Mutational Analysis of a Nanobody Directed at Cx9C Motif-Containing Protein 4

An arginine on a helix of the target, hydrogen-bonded to the backbone of the starting nanobody's CDR1, was the most distinctive residue of the site. The target was the mitochondrial Cx9C motif-containing protein 4 from Pezizomycotina.

Target sequence: MGTSVEETVKQDPPCHSKACAIQDCIQKNGYNEAKCQDQIDALYACCELFYKRQGRDARTVSCPKPNLLDLRIKQRKEEKEKGNNGPLYHEPKRR

Starting nanobody: QVQLVESGGGSVQAGGSLRLSCAASGNPYIIFAMGWFRQGPGKEREGVASIDLSDSKAYYTDSVKGRFTISQDNAKNTIYLQMNSLKPEDTAMYFCAGQLPGGEPGLRPENYLYWGRGTQVTVSS

All structures, and all judgments that binding rose, fell or held, came from computation rather than measurement. Numbering ran sequentially along each chain, without an antibody scheme. Mutations were always in the binder and were made on the best design so far, termed the template.

(1) F32L+S54E altered CDR1 Phe32, which lay against target Leu43, Tyr44, Cys63 and Pro64, and CDR2 Ser54, which hydrogen-bonded to the backbone of target Lys65. This sequence was predicted to bind far more tightly and became the template. Leu32 retained only Pro64, Glu54 kept the bond and reached target Leu68, and binder Asp52 gained a salt bridge to Lys65. Added negative charge near that lysine may have helped, but neither mutation was tested alone.

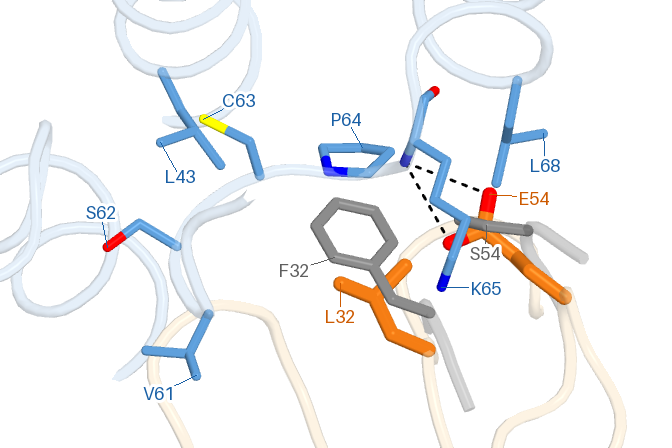
F32L+S54E, with old side chains in gray, new ones in orange, and target residues including Leu43, Pro64 and Lys65 in blue. Throughout, dashed lines are the polar contacts of just the one model drawn; only those that persist from model to model count as bonds in the text.

(2) G102L replaced CDR3 Gly102, whose backbone hydrogen-bonded to that of target Val61. The variant behaved in the model as a severely compromised binder. It could not be placed reliably on the target, perhaps because the close backbone pairing left no room for a side chain.

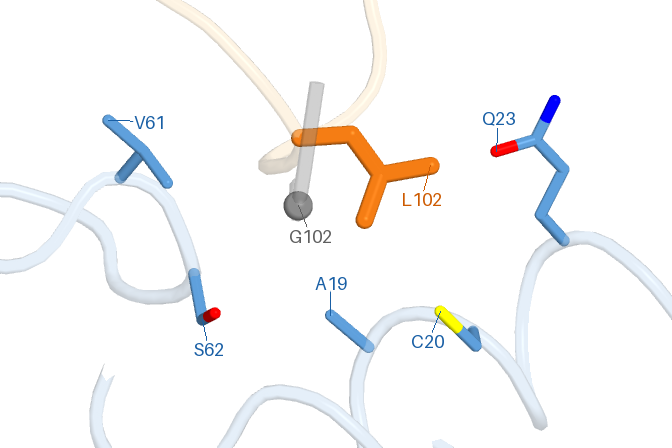
G102L near target Gln23, Val61 and Ser62.

(3) Y29N+G102F changed CDR1 Tyr29, which rested on target Arg72, and the glycine paired with target Val61. Together, these mutations greatly impaired predicted binding. No dependable complex emerged, and losing the glycine may alone have sufficed.

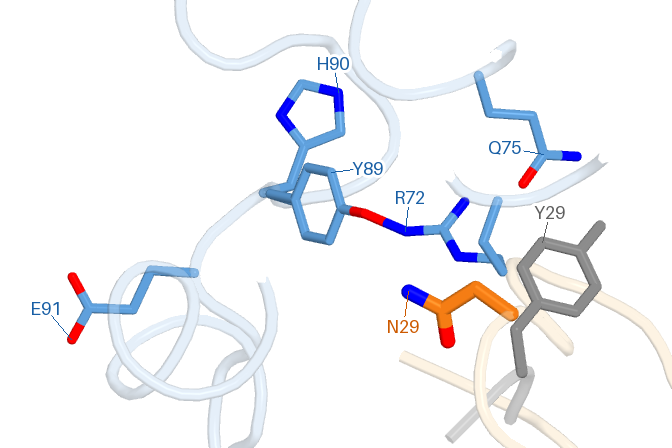
Y29N near target Arg72 and Gln75.

(4) E54D+G102N shortened Glu54, beside target Lys65 and Leu68, and put a polar side chain on Gly102, opposite target Val61. The result was a large loss of predicted affinity, again with an uncertain binding geometry. Aliphatic, aromatic and polar replacements had now fared alike, suggesting a need for glycine itself.

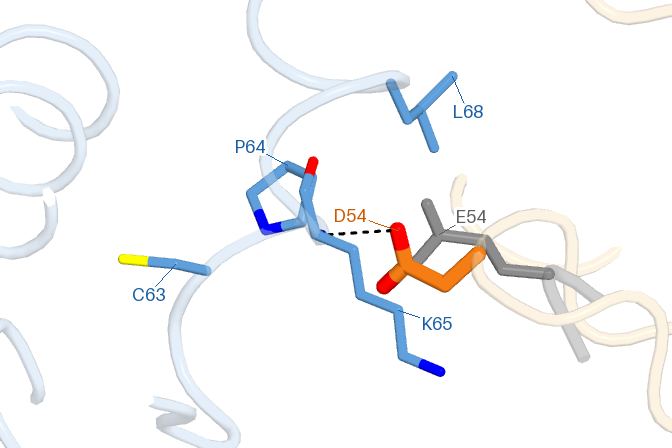
E54D near target Lys65 and Leu68.

(5) L100T exchanged CDR3 Leu100, which contacted target Gln23, for a smaller, polar residue. The prediction was enhanced binding, and the variant became the template. Thr100 had no persistent target partner, while binder Asn27 gained contact with target Leu88. Leucine may have been poorly matched to the polar glutamine, though the contacts offered no clear explanation.

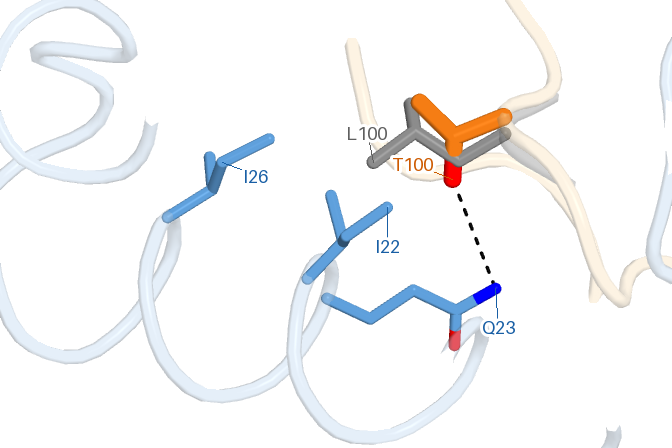
L100T near target Ile22, Gln23 and Ile26.

(6) L32Y+E54S changed Leu32, on target Pro64, and Glu54, now hydrogen-bonded to the backbone of target Lys65 and Leu68. Computed affinity turned out much lower. Tyr32 added contact with Leu68, whereas Ser54 touched Lys65 and Leu68 without those bonds. Either aromatic bulk or the lost bonds could have been responsible.

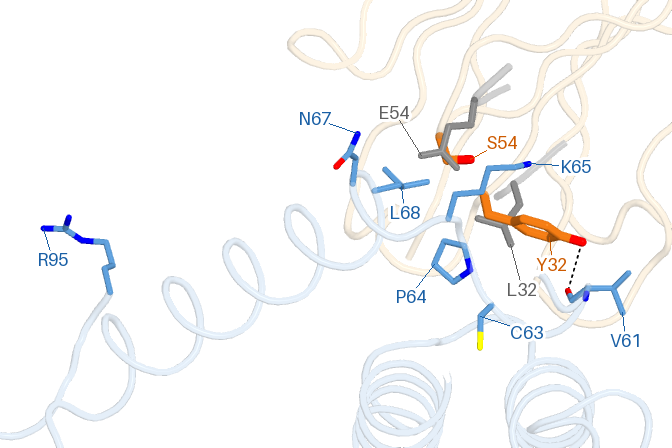
L32Y+E54S near target Pro64, Lys65 and Leu68.

(7) I31L+T100A altered CDR1 Ile31 and CDR3 Thr100, neither of which consistently touched the target. This sequence was predicted to bind far more loosely. Leu31 grazed target Arg72 and the Ala100 backbone bonded to target Gln23, but binder Gly102 lost its pairing with target Val61. One or both original residues may have supported the loop conformations.

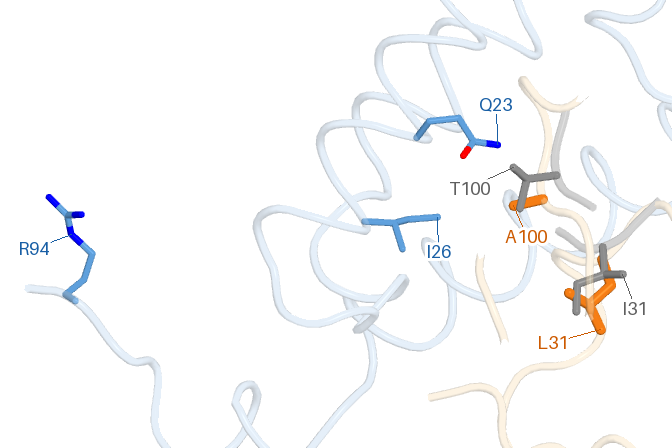
I31L+T100A near target Gln23 and Ile26.

(8) Y29F+E54S removed the hydroxyl of Tyr29, which now bonded to target Gln37 and lay against Ile40, Arg72 and Leu88, and replaced Glu54 at the backbone of target Lys65 and Leu68. The variant was modelled as a much poorer binder. Phe29 engaged target Tyr44 but lost Gln37 and Leu88, and Ser54 bonded only to Lys65. Hydrogen bonds forfeited at either position plausibly contributed.

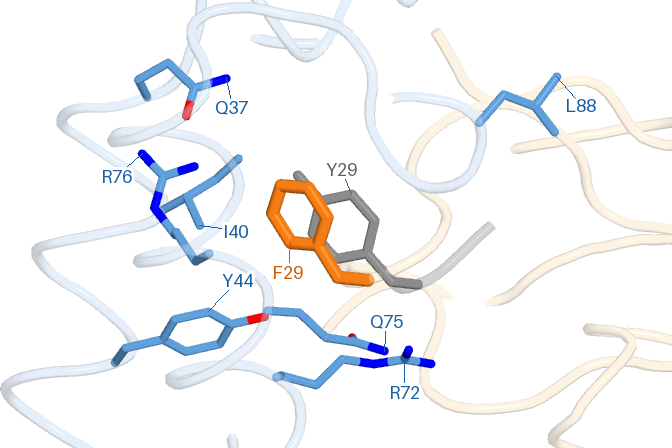
Y29F near target Gln37, Ile40, Tyr44 and Arg72.

(9) L32F+G103T restored phenylalanine in place of Leu32, on target Pro64, and replaced CDR3 Gly103, which brushed target Val61. In this template, the pair impaired predicted binding. Phe32 extended to target Leu68 and Arg72, Thr103 made only glancing contacts, and binder Tyr29 no longer rested on Arg72. The larger ring may have displaced that tyrosine.

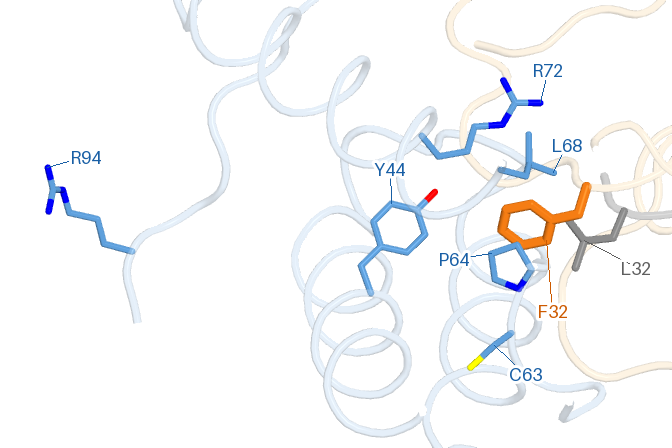
L32F near target Pro64, Leu68 and Arg72.

(10) Y29F+L53F changed Tyr29, bonded to target Gln37, and CDR2 Leu53, which lacked a stable target contact. A large loss of predicted affinity followed. The binder shifted, with Phe29 against target Gln75, Arg76 and Glu79 and Phe53 against target Leu68. These contacts apparently did not offset those lost, including the bond from binder Glu54 to target Lys65.

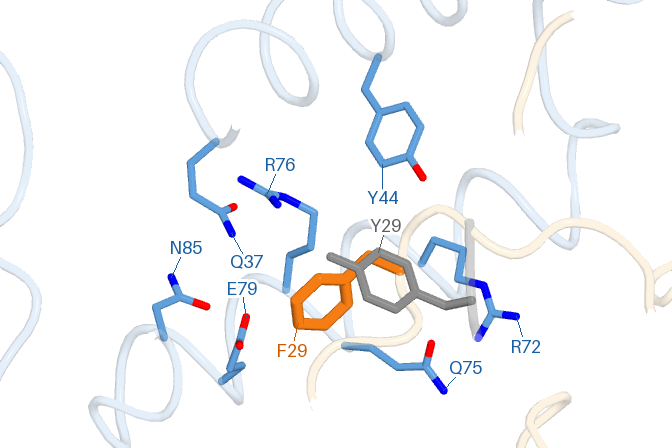
Y29F near target Gln75, Arg76 and Glu79.

(11) N27M+L113S replaced CDR1 Asn27, bonded to the backbone of target Leu88, and CDR3 Leu113, nestled among target Gln23, Ile26, Gln27 and Tyr31. The prediction was sharply reduced binding. Met27 merely skimmed target Glu79, and Ser113 bonded to Gln23. That bond was probably a poor substitute for broad nonpolar packing, although Met27 may have shared the cost.

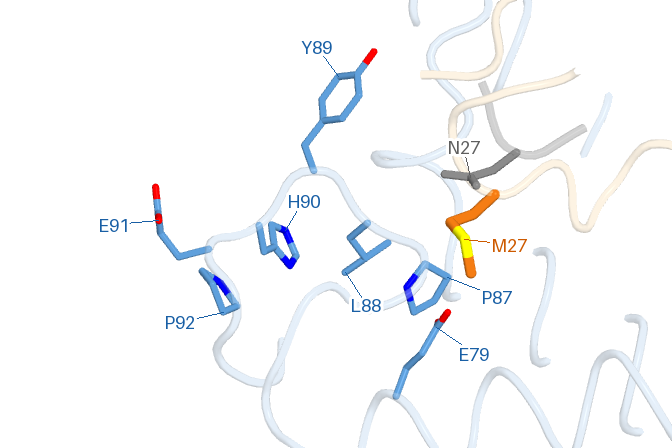
N27M near target Glu79, Pro87 and Leu88.

(12) E54Y+G103K changed Glu54, bonded to the backbone of target Lys65 and Leu68, and Gly103, at the edge of target Val61. Computed affinity turned out higher, and the variant became the template. The binder repositioned, laying Tyr54 against target Arg59, Pro64, Lys65 and Pro66, while binder Asp52 and Asp55 moved their salt bridges from Lys65 to Arg59. Lys103 scarcely met the target. Aromatic rings pack well on prolines, making Tyr54 the likelier contributor, but it was not isolated.

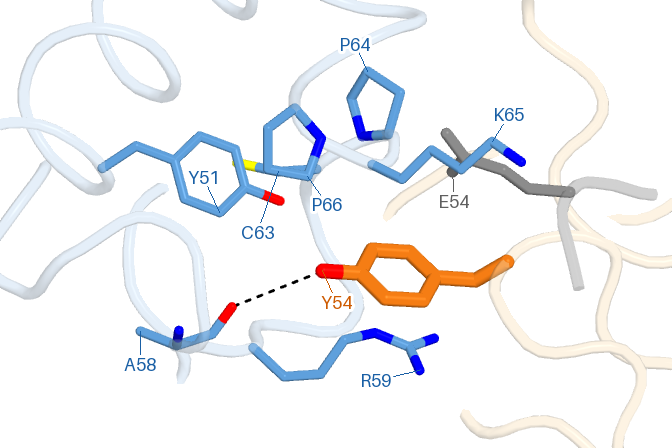
E54Y near target Arg59, Pro64, Lys65 and Pro66.

(13) Y29N removed the ring of Tyr29, now against target Leu68 and Arg72. This sequence was predicted to bind much more loosely. Asn29 kept Arg72 but lost Leu68, suggesting that a small amide could not span this helical surface.

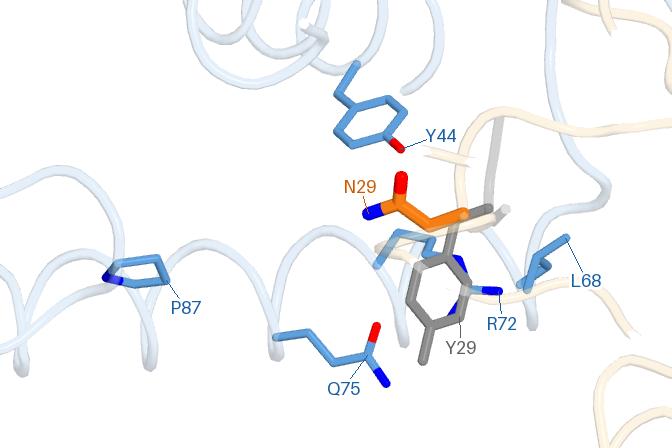
Y29N near target Leu68 and Arg72.

(14) N27I replaced Asn27, which rested on target Pro87 and Leu88. The variant behaved computationally as a greatly weakened binder. Ile27 held no lasting contact, and in CDR2, Asp52 and Tyr54 both left target Arg59. The asparagine may therefore have helped to orient the whole binder.

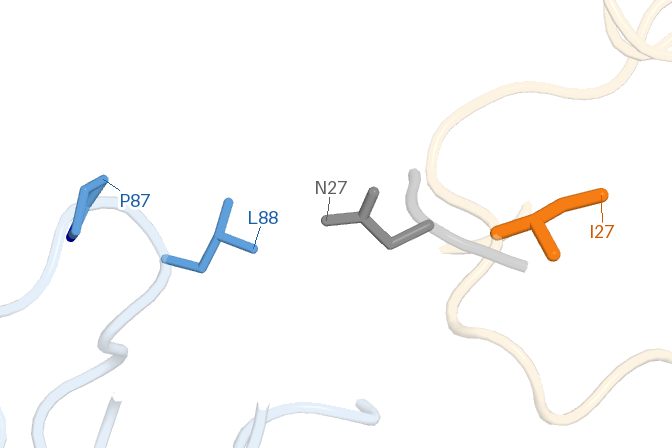
N27I near target Pro87 and Leu88.

(15) G26L+D55G altered CDR1 Gly26, lightly touching target Leu88, and CDR2 Asp55, salt-bridged to target Arg59. Their introduction impaired predicted binding. Leu26 found no regular partner, Gly55 only grazed target Lys65, and binder Asp52 and Tyr54 also lost Arg59. Removing the charge probably loosened this cluster, though an effect of Leu26 was not excluded.

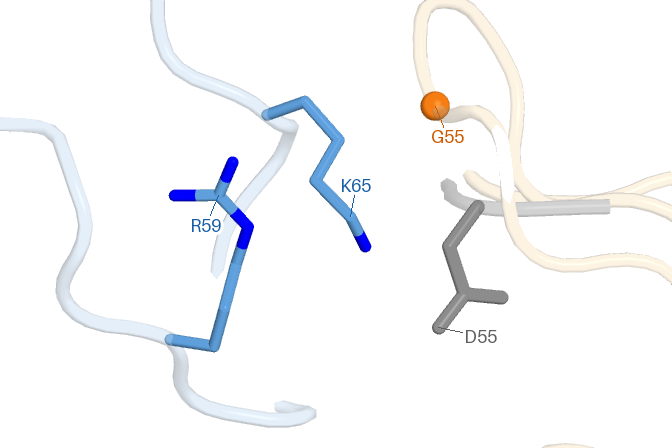
D55G near target Arg59 and Lys65.

(16) Y29N+I30L changed Tyr29, on target Leu68 and Arg72, and its neighbour Ile30, on target Ile40. The predicted loss of affinity was large. Asn29 hydrogen-bonded to Arg72 and Leu30 added target Ile22, but neither appeared to compensate for the missing ring.

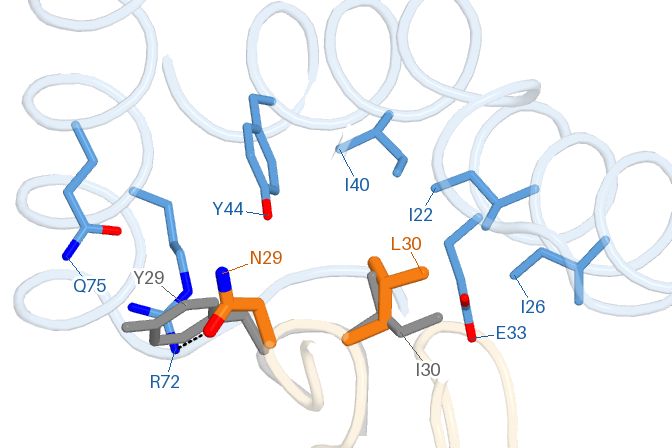
Y29N+I30L near target Ile22, Ile40 and Arg72.

(17) Y29G+Y114W replaced Tyr29, on target Leu68 and Arg72, and CDR3 Tyr114, which contacted target Tyr31 and hydrogen-bonded to Glu33. The prediction was greatly reduced binding. Gly29 made only marginal contacts, and Trp114 moved to target Ile26. The loss of either tyrosine's interactions could have explained the result.

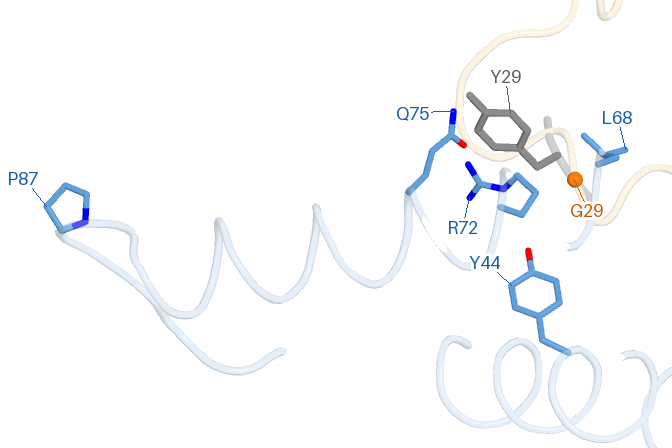
Y29G near target Tyr44, Leu68 and Arg72.

The best design overall was variant 12, which carried F32L+S54Y+L100T+G103K relative to the start. It was predicted to bind far better than the starting nanobody, and its interface was modelled with confidence.

Final sequence: QVQLVESGGGSVQAGGSLRLSCAASGNPYIILAMGWFRQGPGKEREGVASIDLYDSKAYYTDSVKGRFTISQDNAKNTIYLQMNSLKPEDTAMYFCAGQTPGKEPGLRPENYLYWGRGTQVTVSS

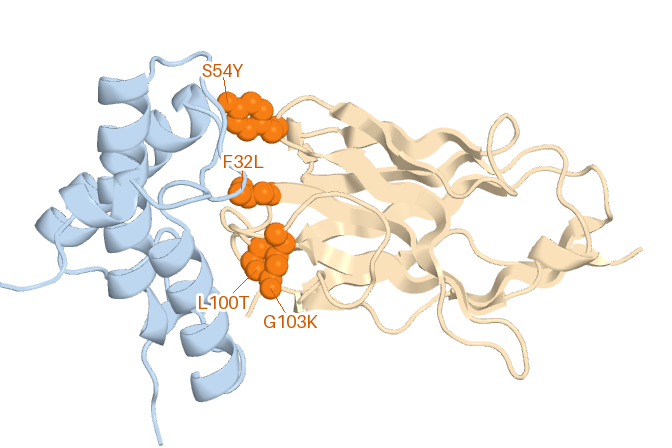
The final complex, with the target in pale blue, the binder in pale orange, and side chains differing from the start as orange spheres.

In the binder's CDR1, the predictions favored asparagine at 27 against target Pro87 and Leu88, and tyrosine at 29 across target Leu68 and Arg72, both supported by single mutations. Aliphatic residues at 30 and 32 met target Ile40 and Pro64. In CDR2, they favored tyrosine at 54 on the target's proline-containing loop, with aspartates at 52 and 55 to pair with target Arg59. In CDR3, they favored glycine at 102 for backbone pairing with target Val61, threonine over leucine at 100, nonpolar Leu113 on target Ile26 and Tyr31, and Tyr114 bonded to target Glu33.

The predictions argued most clearly against a side chain at binder position 102, a small residue at 29, and isoleucine at 27. Aromatic residues at 32, phenylalanine at 29, serine at 54 or 113, and removal of the charge at 55 were also disfavored, although that evidence came only from paired mutations.